The target is a SLAP domain-containing protein from Heyndrickxia.

Target sequence: MQNLQFERAWDKTISEKDRERINNVFLKTNSSTNRGIQFTPLWQAVNHKSELLVTTLIQNFSEQTLIFNNRKLLYFKNNKLIAEHIFSIPNLLVERNTSIPWTFIFPVNSVLQQADLLNGYIEMDEKNN

Starting binder sequence: DEEEAFKITLKRLEKIQESVGKNEDDINAFRQALAQFRSEYANDKKLDDEQVEKVLKFLKSQL

All structures here are computed rather than measured, as is every verdict on whether a mutation strengthens, weakens or preserves binding.

With phenylalanine in place of the binder's Ala33, the variant is predicted to underperform the starting design. Ala33, on helix 2, rests against the target's Thr13, and the variant has no reliable docked position. The ring may be too large for that spot.

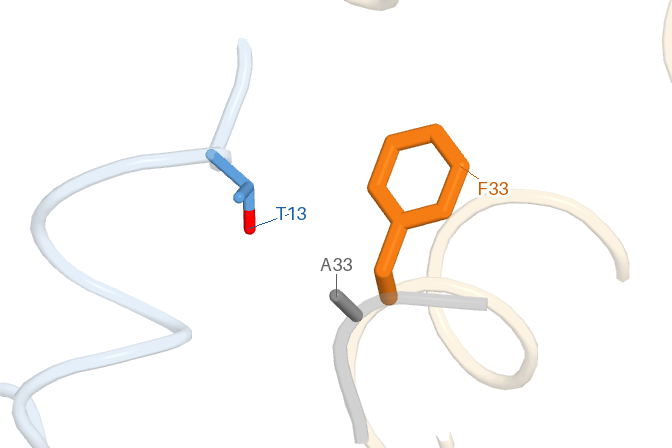
Phenylalanine in place of Ala33 near Thr13, overlaid on the earlier pose, with the old side chain gray, the new one orange and target residues blue. Throughout, dashed lines are the polar contacts of just the one model drawn; the description keeps to bonds found in a majority of the models.

The next variant has leucine in place of the binder's Gln32, and its computed binding shows a loss relative to the starting design. Gln32, on helix 2, hydrogen bonds to the target's Trp10 and the backbone of Thr103 while lying against Trp102. Leucine cannot form those bonds, which may be why no convincing complex emerges.

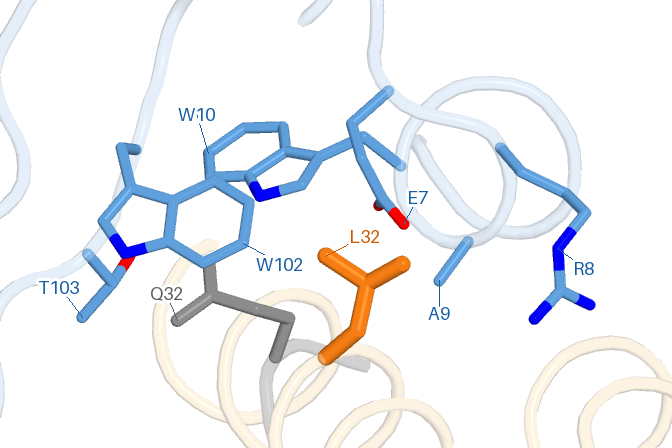
Leucine in place of Gln32, overlaid on the earlier pose near the target's Trp10, Trp102 and Thr103.

Checked in silico, tyrosine in place of the binder's Arg38 looks like a major upgrade. Arginine at this helix 2 position touches the target's Asn47 and Leu53. Tyrosine keeps both, adds packing against His48 and hydrogen bonds to its backbone, while the binder's Leu10 also comes to touch His48. A ring with a polar tip seems well suited to this partly greasy, partly polar patch. This variant becomes the current lead.

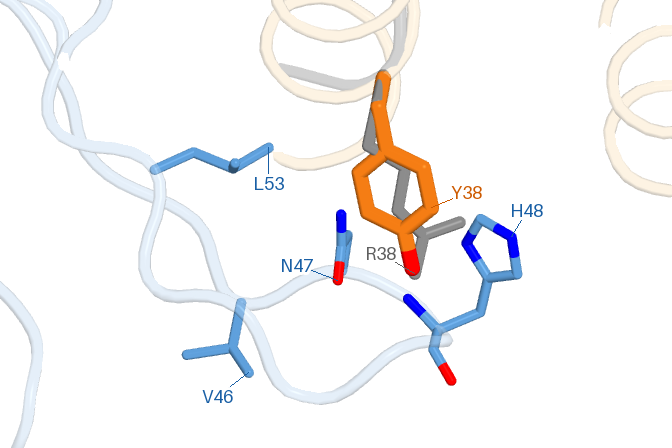
Tyrosine in place of Arg38, with the target's Asn47, His48 and Leu53.

With aspartate in place of the binder's Ser39, predicted affinity decreases. Serine, on helix 2, only grazes the target's Trp43, Ala45, Leu53 and Thr55, whereas aspartate hydrogen bonds to Trp43 and Thr55. Contacts elsewhere come and go, including lost packing on the target's Ile14 and Ile105. The new bonds may not repay the cost of tucking a charge among mostly nonpolar residues.

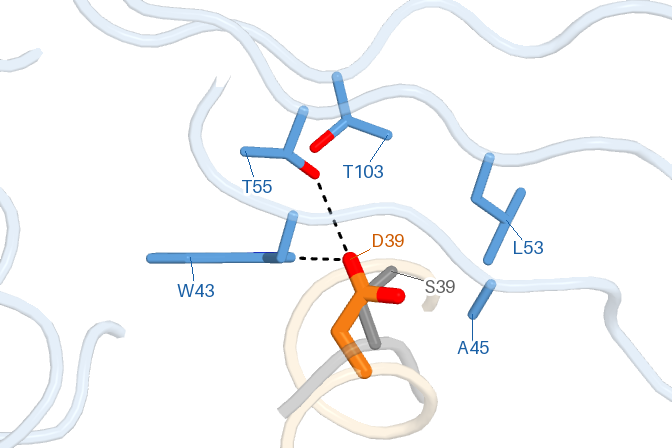
Aspartate in place of Ser39, with the target's Trp43, Ala45, Leu53 and Thr55.

Swap in tyrosine for the binder's Ala35 and the design ends up much weaker in the model. The alanine's methyl group on helix 2 sits against the target's Thr103 and Ile105. No dependable pose is found with tyrosine, suggesting that the helix lies too close to this strand to admit a ring.

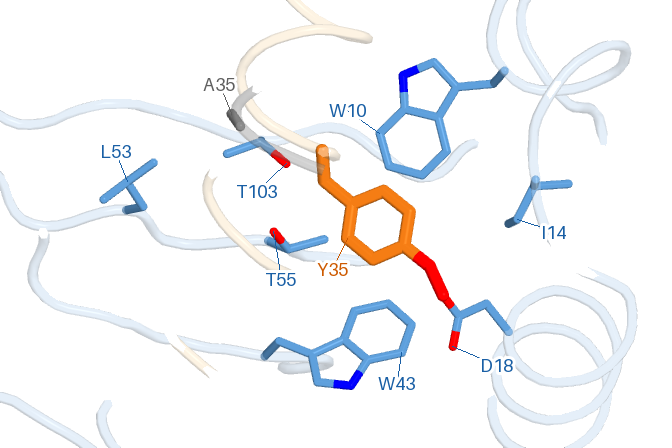
Tyrosine in place of Ala35, with the target's Trp10, Leu53, Thr55 and Thr103.

With tyrosine in place of Glu14, threonine in place of Gln36, leucine in place of Tyr38 and asparagine in place of Lys54, the binder is predicted to fall far short of the current lead. In the lead, Glu14 and Tyr38 hydrogen bond to the target's His48, Gln36 to its Thr13, and Lys54 pairs with its Glu16. The variant does not dock convincingly, and the blame cannot be divided among its mutations.

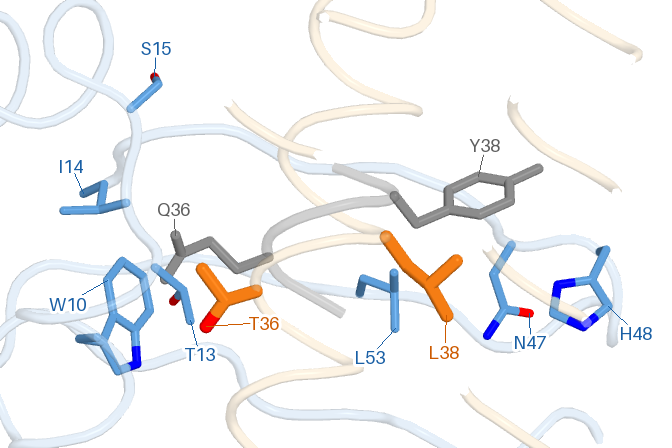
Leucine in place of Tyr38 and threonine in place of Gln36, with the target's Trp10, Thr13, His48 and Leu53.

For arginine in place of the binder's Ala33, the modelled result is a loss of binding relative to the current lead. Alanine here only brushes the target's Thr13, while arginine reaches Ala9 and forms a salt bridge with Glu7. However, the binder's Gln32 loses its hydrogen bond to the target's Trp10, and Tyr38 its packing on His48. As with phenylalanine, extra bulk may disturb how helix 2 sits.

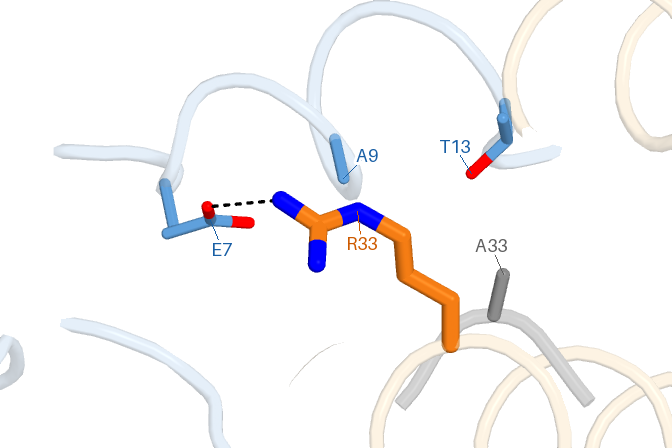
Arginine in place of Ala33, with the target's Glu7, Ala9 and Thr13.

Tested in silico, serine in place of the binder's Lys54 looks like a wash. The lysine, on helix 3, touches the target's Thr13, hydrogen bonds to the backbone of Ile14 and forms a salt bridge with Glu16. Serine gives these up and merely skims Lys12 and Thr13. Perhaps water competes for the lysine's polar contacts, leaving them worth little. The current lead keeps Lys54.

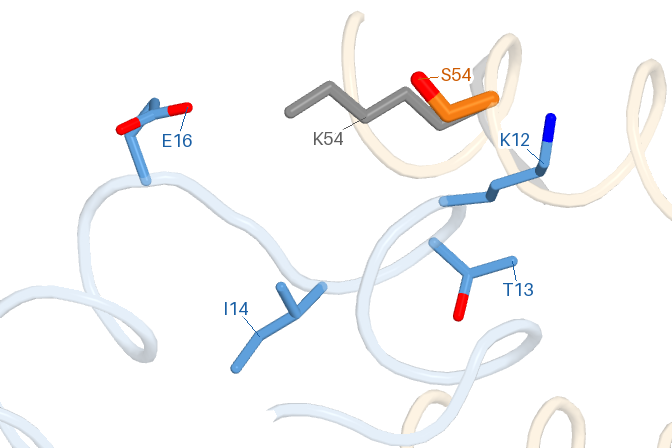
Serine in place of Lys54, with the target's Lys12, Thr13, Ile14 and Glu16.

With serine in place of the binder's Gln32, predicted affinity drops sharply, and no credible complex forms. Serine can hydrogen bond, but it is probably too short to link the target's Trp10 with the backbone of Thr103 as glutamine does. Polarity alone does not seem to be enough.

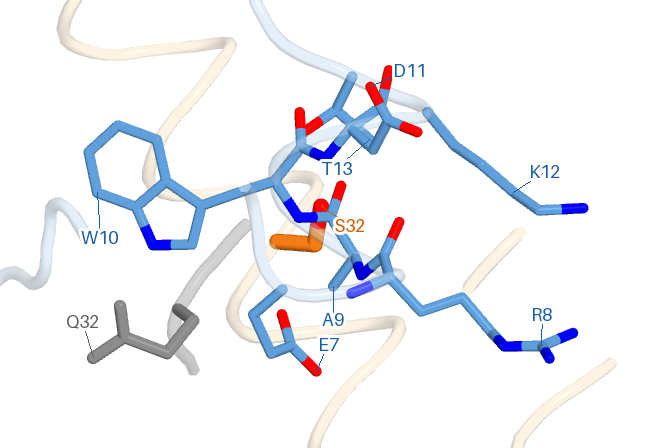
Serine in place of Gln32, overlaid on the earlier pose near the target's Ala9 and Trp10.

Put leucine in place of the binder's Gln32, this time with Tyr38 present, and the design is expected to bind far more weakly than the current lead. Again it finds no reliable pose. Leucine offers bulk without an amide, so together with serine it suggests that the site by the target's Trp10 and Thr103 needs both reach and hydrogen bonding.

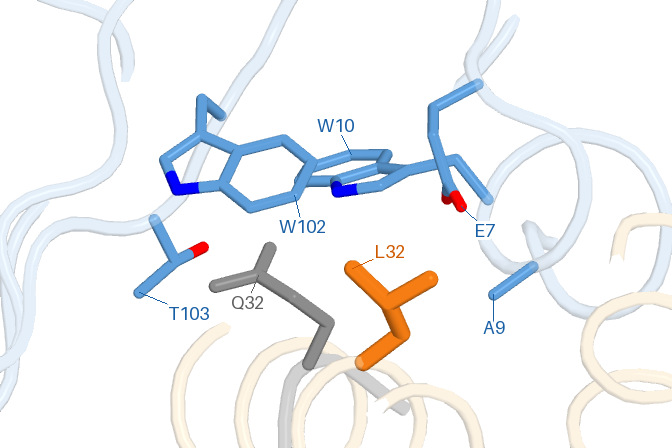
Leucine in place of Gln32, overlaid on the earlier pose beside the target's Trp10, Trp102 and Thr103.

With leucine in place of Glu14, glutamate in place of Ala35, aspartate in place of Asn43 and isoleucine in place of Asp44, the binder is predicted to trail the current lead badly. Its placement becomes uncertain. The mutations remove side chains that bond to the target's His48, Lys17 and Arg21, and add negative charges where the lead meets its Ile105 and Trp43. Any of these could contribute.

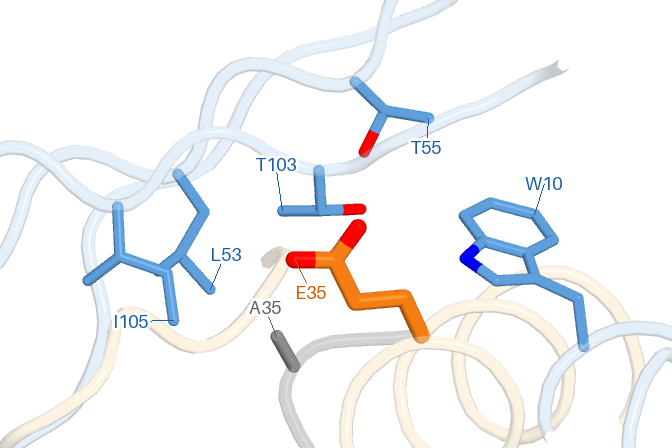
Glutamate in place of Ala35, overlaid on the earlier pose near the target's Leu53, Thr103 and Ile105.

Another variant gives the binder glutamate in place of Gln32, valine in place of Ala33, and methionine in place of both Tyr38 and Glu40, and computed binding shows a large loss. Glu32 still touches the target's Trp102 but lacks the hydrogen bonds to Trp10 and Thr103. Met38 no longer reaches the target's His48, and Met40 gives up a hydrogen bond to its Ser15. Fresh packing by Val33 and Met40 apparently cannot compensate, though no single cause is isolated.

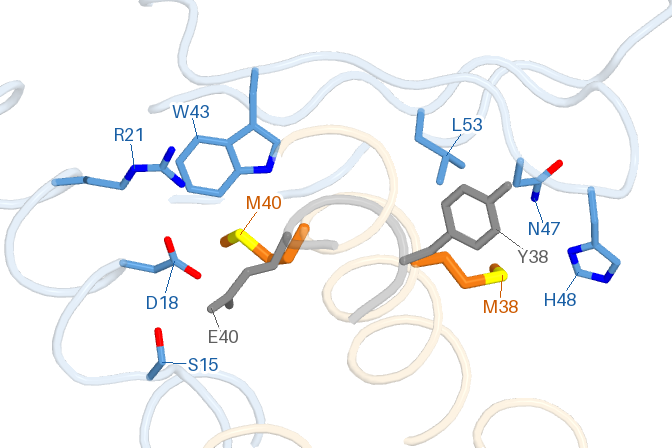
Methionine in place of Tyr38 and Glu40, with the target's Ser15, Asp18, Trp43, His48 and Leu53.

In silico, proline in place of the binder's Glu14 looks like a severe downgrade. Glutamate hydrogen bonds from helix 1 to the target's His48, whereas proline makes no lasting contact and the binder docks differently. Proline also tends to bend helices, so the damage may go beyond the missing bond.

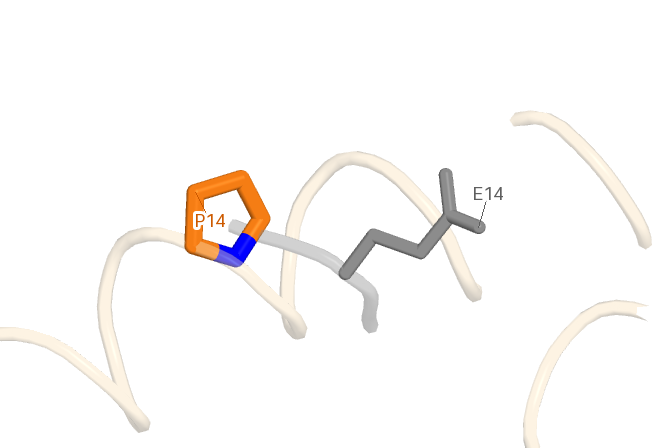
Proline in place of Glu14, with the old binder laid onto the new pose and no target residue close enough to draw.

With histidine in place of the binder's Glu40, predicted affinity increases. Glutamate, on helix 2, hydrogen bonds to the target's Ser15 but sits close to the like charge of Asp18. Histidine keeps the Ser15 bond and forms another with Asp18, plausibly turning repulsion into attraction. Although some packing on the target's Ile14 and Ile105 is lost, this becomes the current lead, carrying Tyr38 and His40.

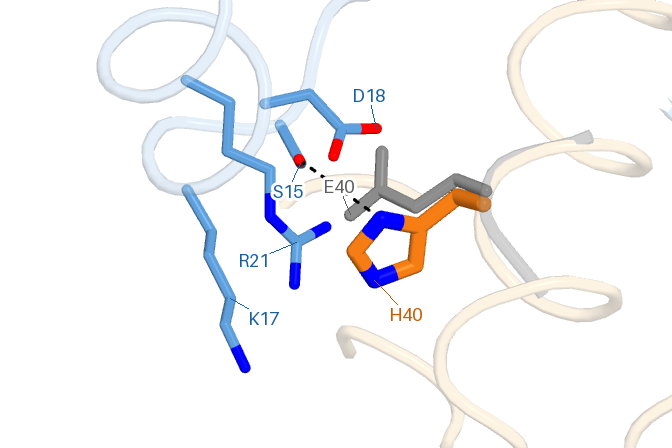
Histidine in place of Glu40, with the target's Ser15, Lys17, Asp18 and Arg21.

Swap in lysine for Asp25, glutamate for Asn28, leucine for Gln36 and glutamine for Asn43, all on helix 2, and the binder ends up stronger by prediction. Lys25 rests on the target's Asn91 and bonds to it through its own backbone, where aspartate hardly made contact. Glu28 newly reaches the target's Ile89 and Trp102, and Gln43 stays on its Trp43. Leu36 keeps the contact with the target's Trp10 and trades a hydrogen bond to Thr13 for packing on Ile14. Better surface coverage may explain the gain, but no single mutation can be credited. All four pass into the current lead.

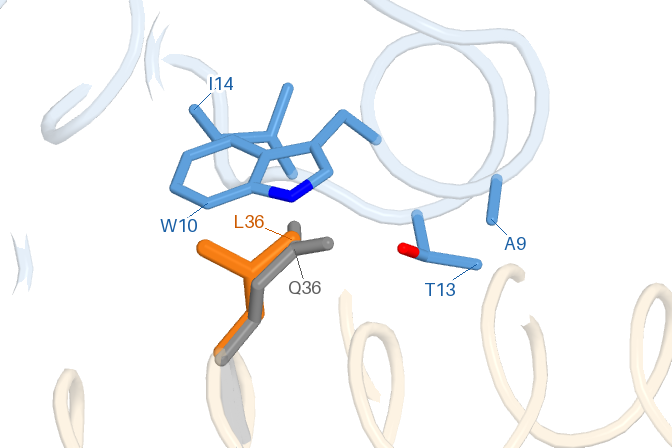
Leucine in place of Gln36, with the target's Ala9, Trp10, Thr13 and Ile14.

With aspartate in place of Glu14, valine in place of Ala35, asparagine in place of Ser39 and tyrosine in place of Lys54, the binder is computed to underperform the current lead by a wide margin. No trustworthy pose is found. Shortening Glu14 could break its links to the target's His48 and Lys49, and larger residues at binder positions 35 and 39 could crowd the target's strands, but these effects cannot be separated.

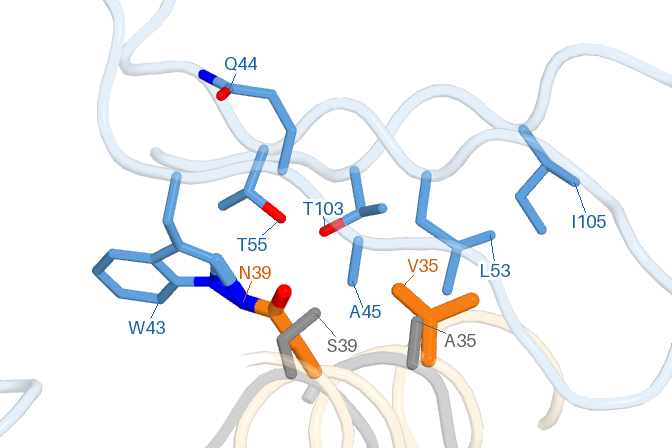
Asparagine in place of Ser39 and valine in place of Ala35, with the target's Trp43, Leu53, Thr55 and Thr103.

For a binder with glutamate in place of Ala35, phenylalanine in place of Gln43, lysine in place of Gln51 and leucine in place of Lys54, modelled binding shows a steep loss. The lead's residues meet the target's Thr103, Trp43, Thr13 and Glu16, respectively, while the variant has no clear docked position. Enlarging Ala35 is a suspect, given the result with tyrosine there, but remains unproven as the cause.

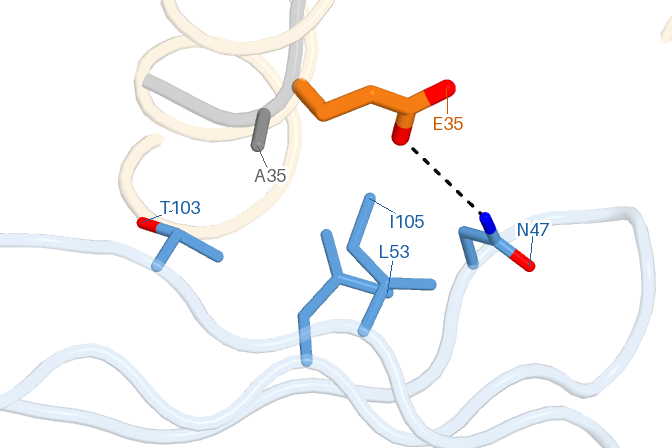
Glutamate in place of Ala35, with the target's Leu53, Thr103 and Ile105.

Run in silico, lysine in place of the binder's Leu36 looks like a big downgrade. Lysine preserves leucine's packing on the target's Trp10 and Ile14 and even adds a hydrogen bond to Thr13, so the contacts alone do not explain the drop. Since neutral glutamine also fits here, the likely cost is burying a charge against these hydrophobic residues.

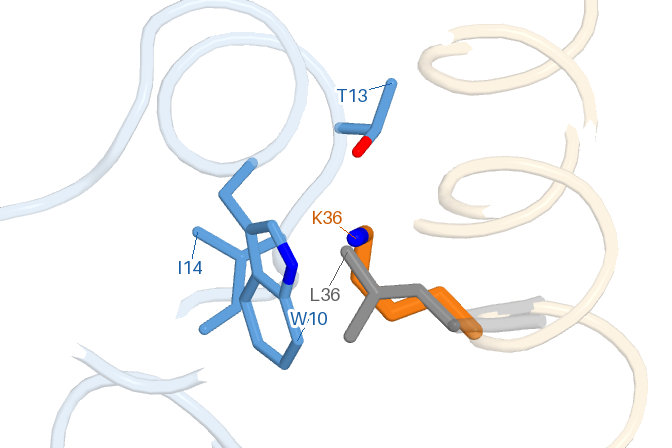
Lysine in place of Leu36, with the target's Trp10, Thr13 and Ile14.

With leucine in place of Ala33, tryptophan in place of Leu36, histidine in place of Tyr38 and serine in place of Val55, the binder's predicted affinity decreases greatly, and it fails to dock with any certainty. In the lead, Ala33 and Val55 touch the target's Thr13, Leu36 its Trp10 and Ile14, and Tyr38 its His48. Crowding and lost contacts are both possible, with no way to single one out.

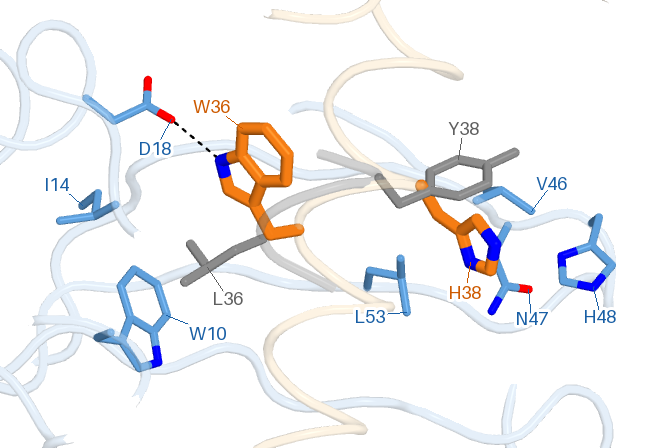
Histidine in place of Tyr38 and tryptophan in place of Leu36, with the target's Trp10, Ile14, His48 and Leu53.

The best design overall carries Lys25, Glu28, Leu36, Tyr38, His40 and Gln43. It is predicted to bind far better than the starting design, with a confidently modelled interface.

Final binder sequence: DEEEAFKITLKRLEKIQESVGKNEKDIEAFRQALALFYSHYAQDKKLDDEQVEKVLKFLKSQL

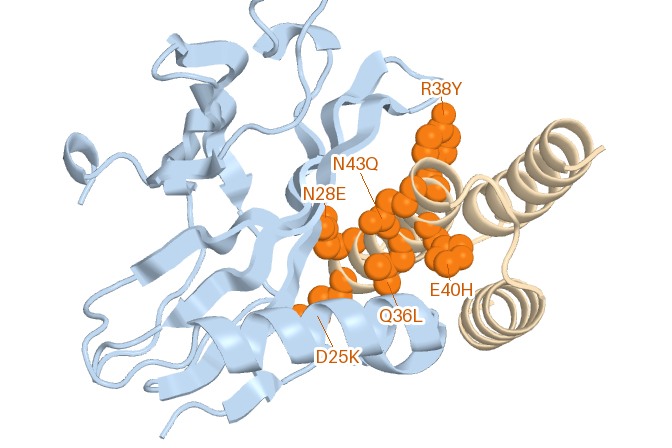
The whole final complex, with the target pale blue, the binder pale orange and side chains that differ from the start as orange spheres.

The predictions favor a binder whose helix 2 carries the interface. Position 32 wants glutamine, whose amide links the target's Trp10 to the backbone of Thr103. Position 38 favors tyrosine, lying on the target's Asn47, His48 and Leu53 and bonding to the His48 backbone. Position 36 suits an uncharged residue such as leucine against the target's Trp10 and Ile14, and position 40 favors histidine as a partner for its Ser15 and Asp18.

Around this core, the favored design uses Glu14 to engage the target's His48 and Lys49, Asp44 to pair with its Lys17 and Arg21, and Val55 and Phe58 to cover its Thr13, though their separate contributions are uncertain. The salt bridge from the binder's Lys54 appears dispensable.

The predictions argue against bulk at binder positions 33 and 35, aspartate at 39, lysine at 36 and proline at 14. On this target, an extra hydrogen bond or salt bridge seems to help only when the side chain also suits the space and polarity around it.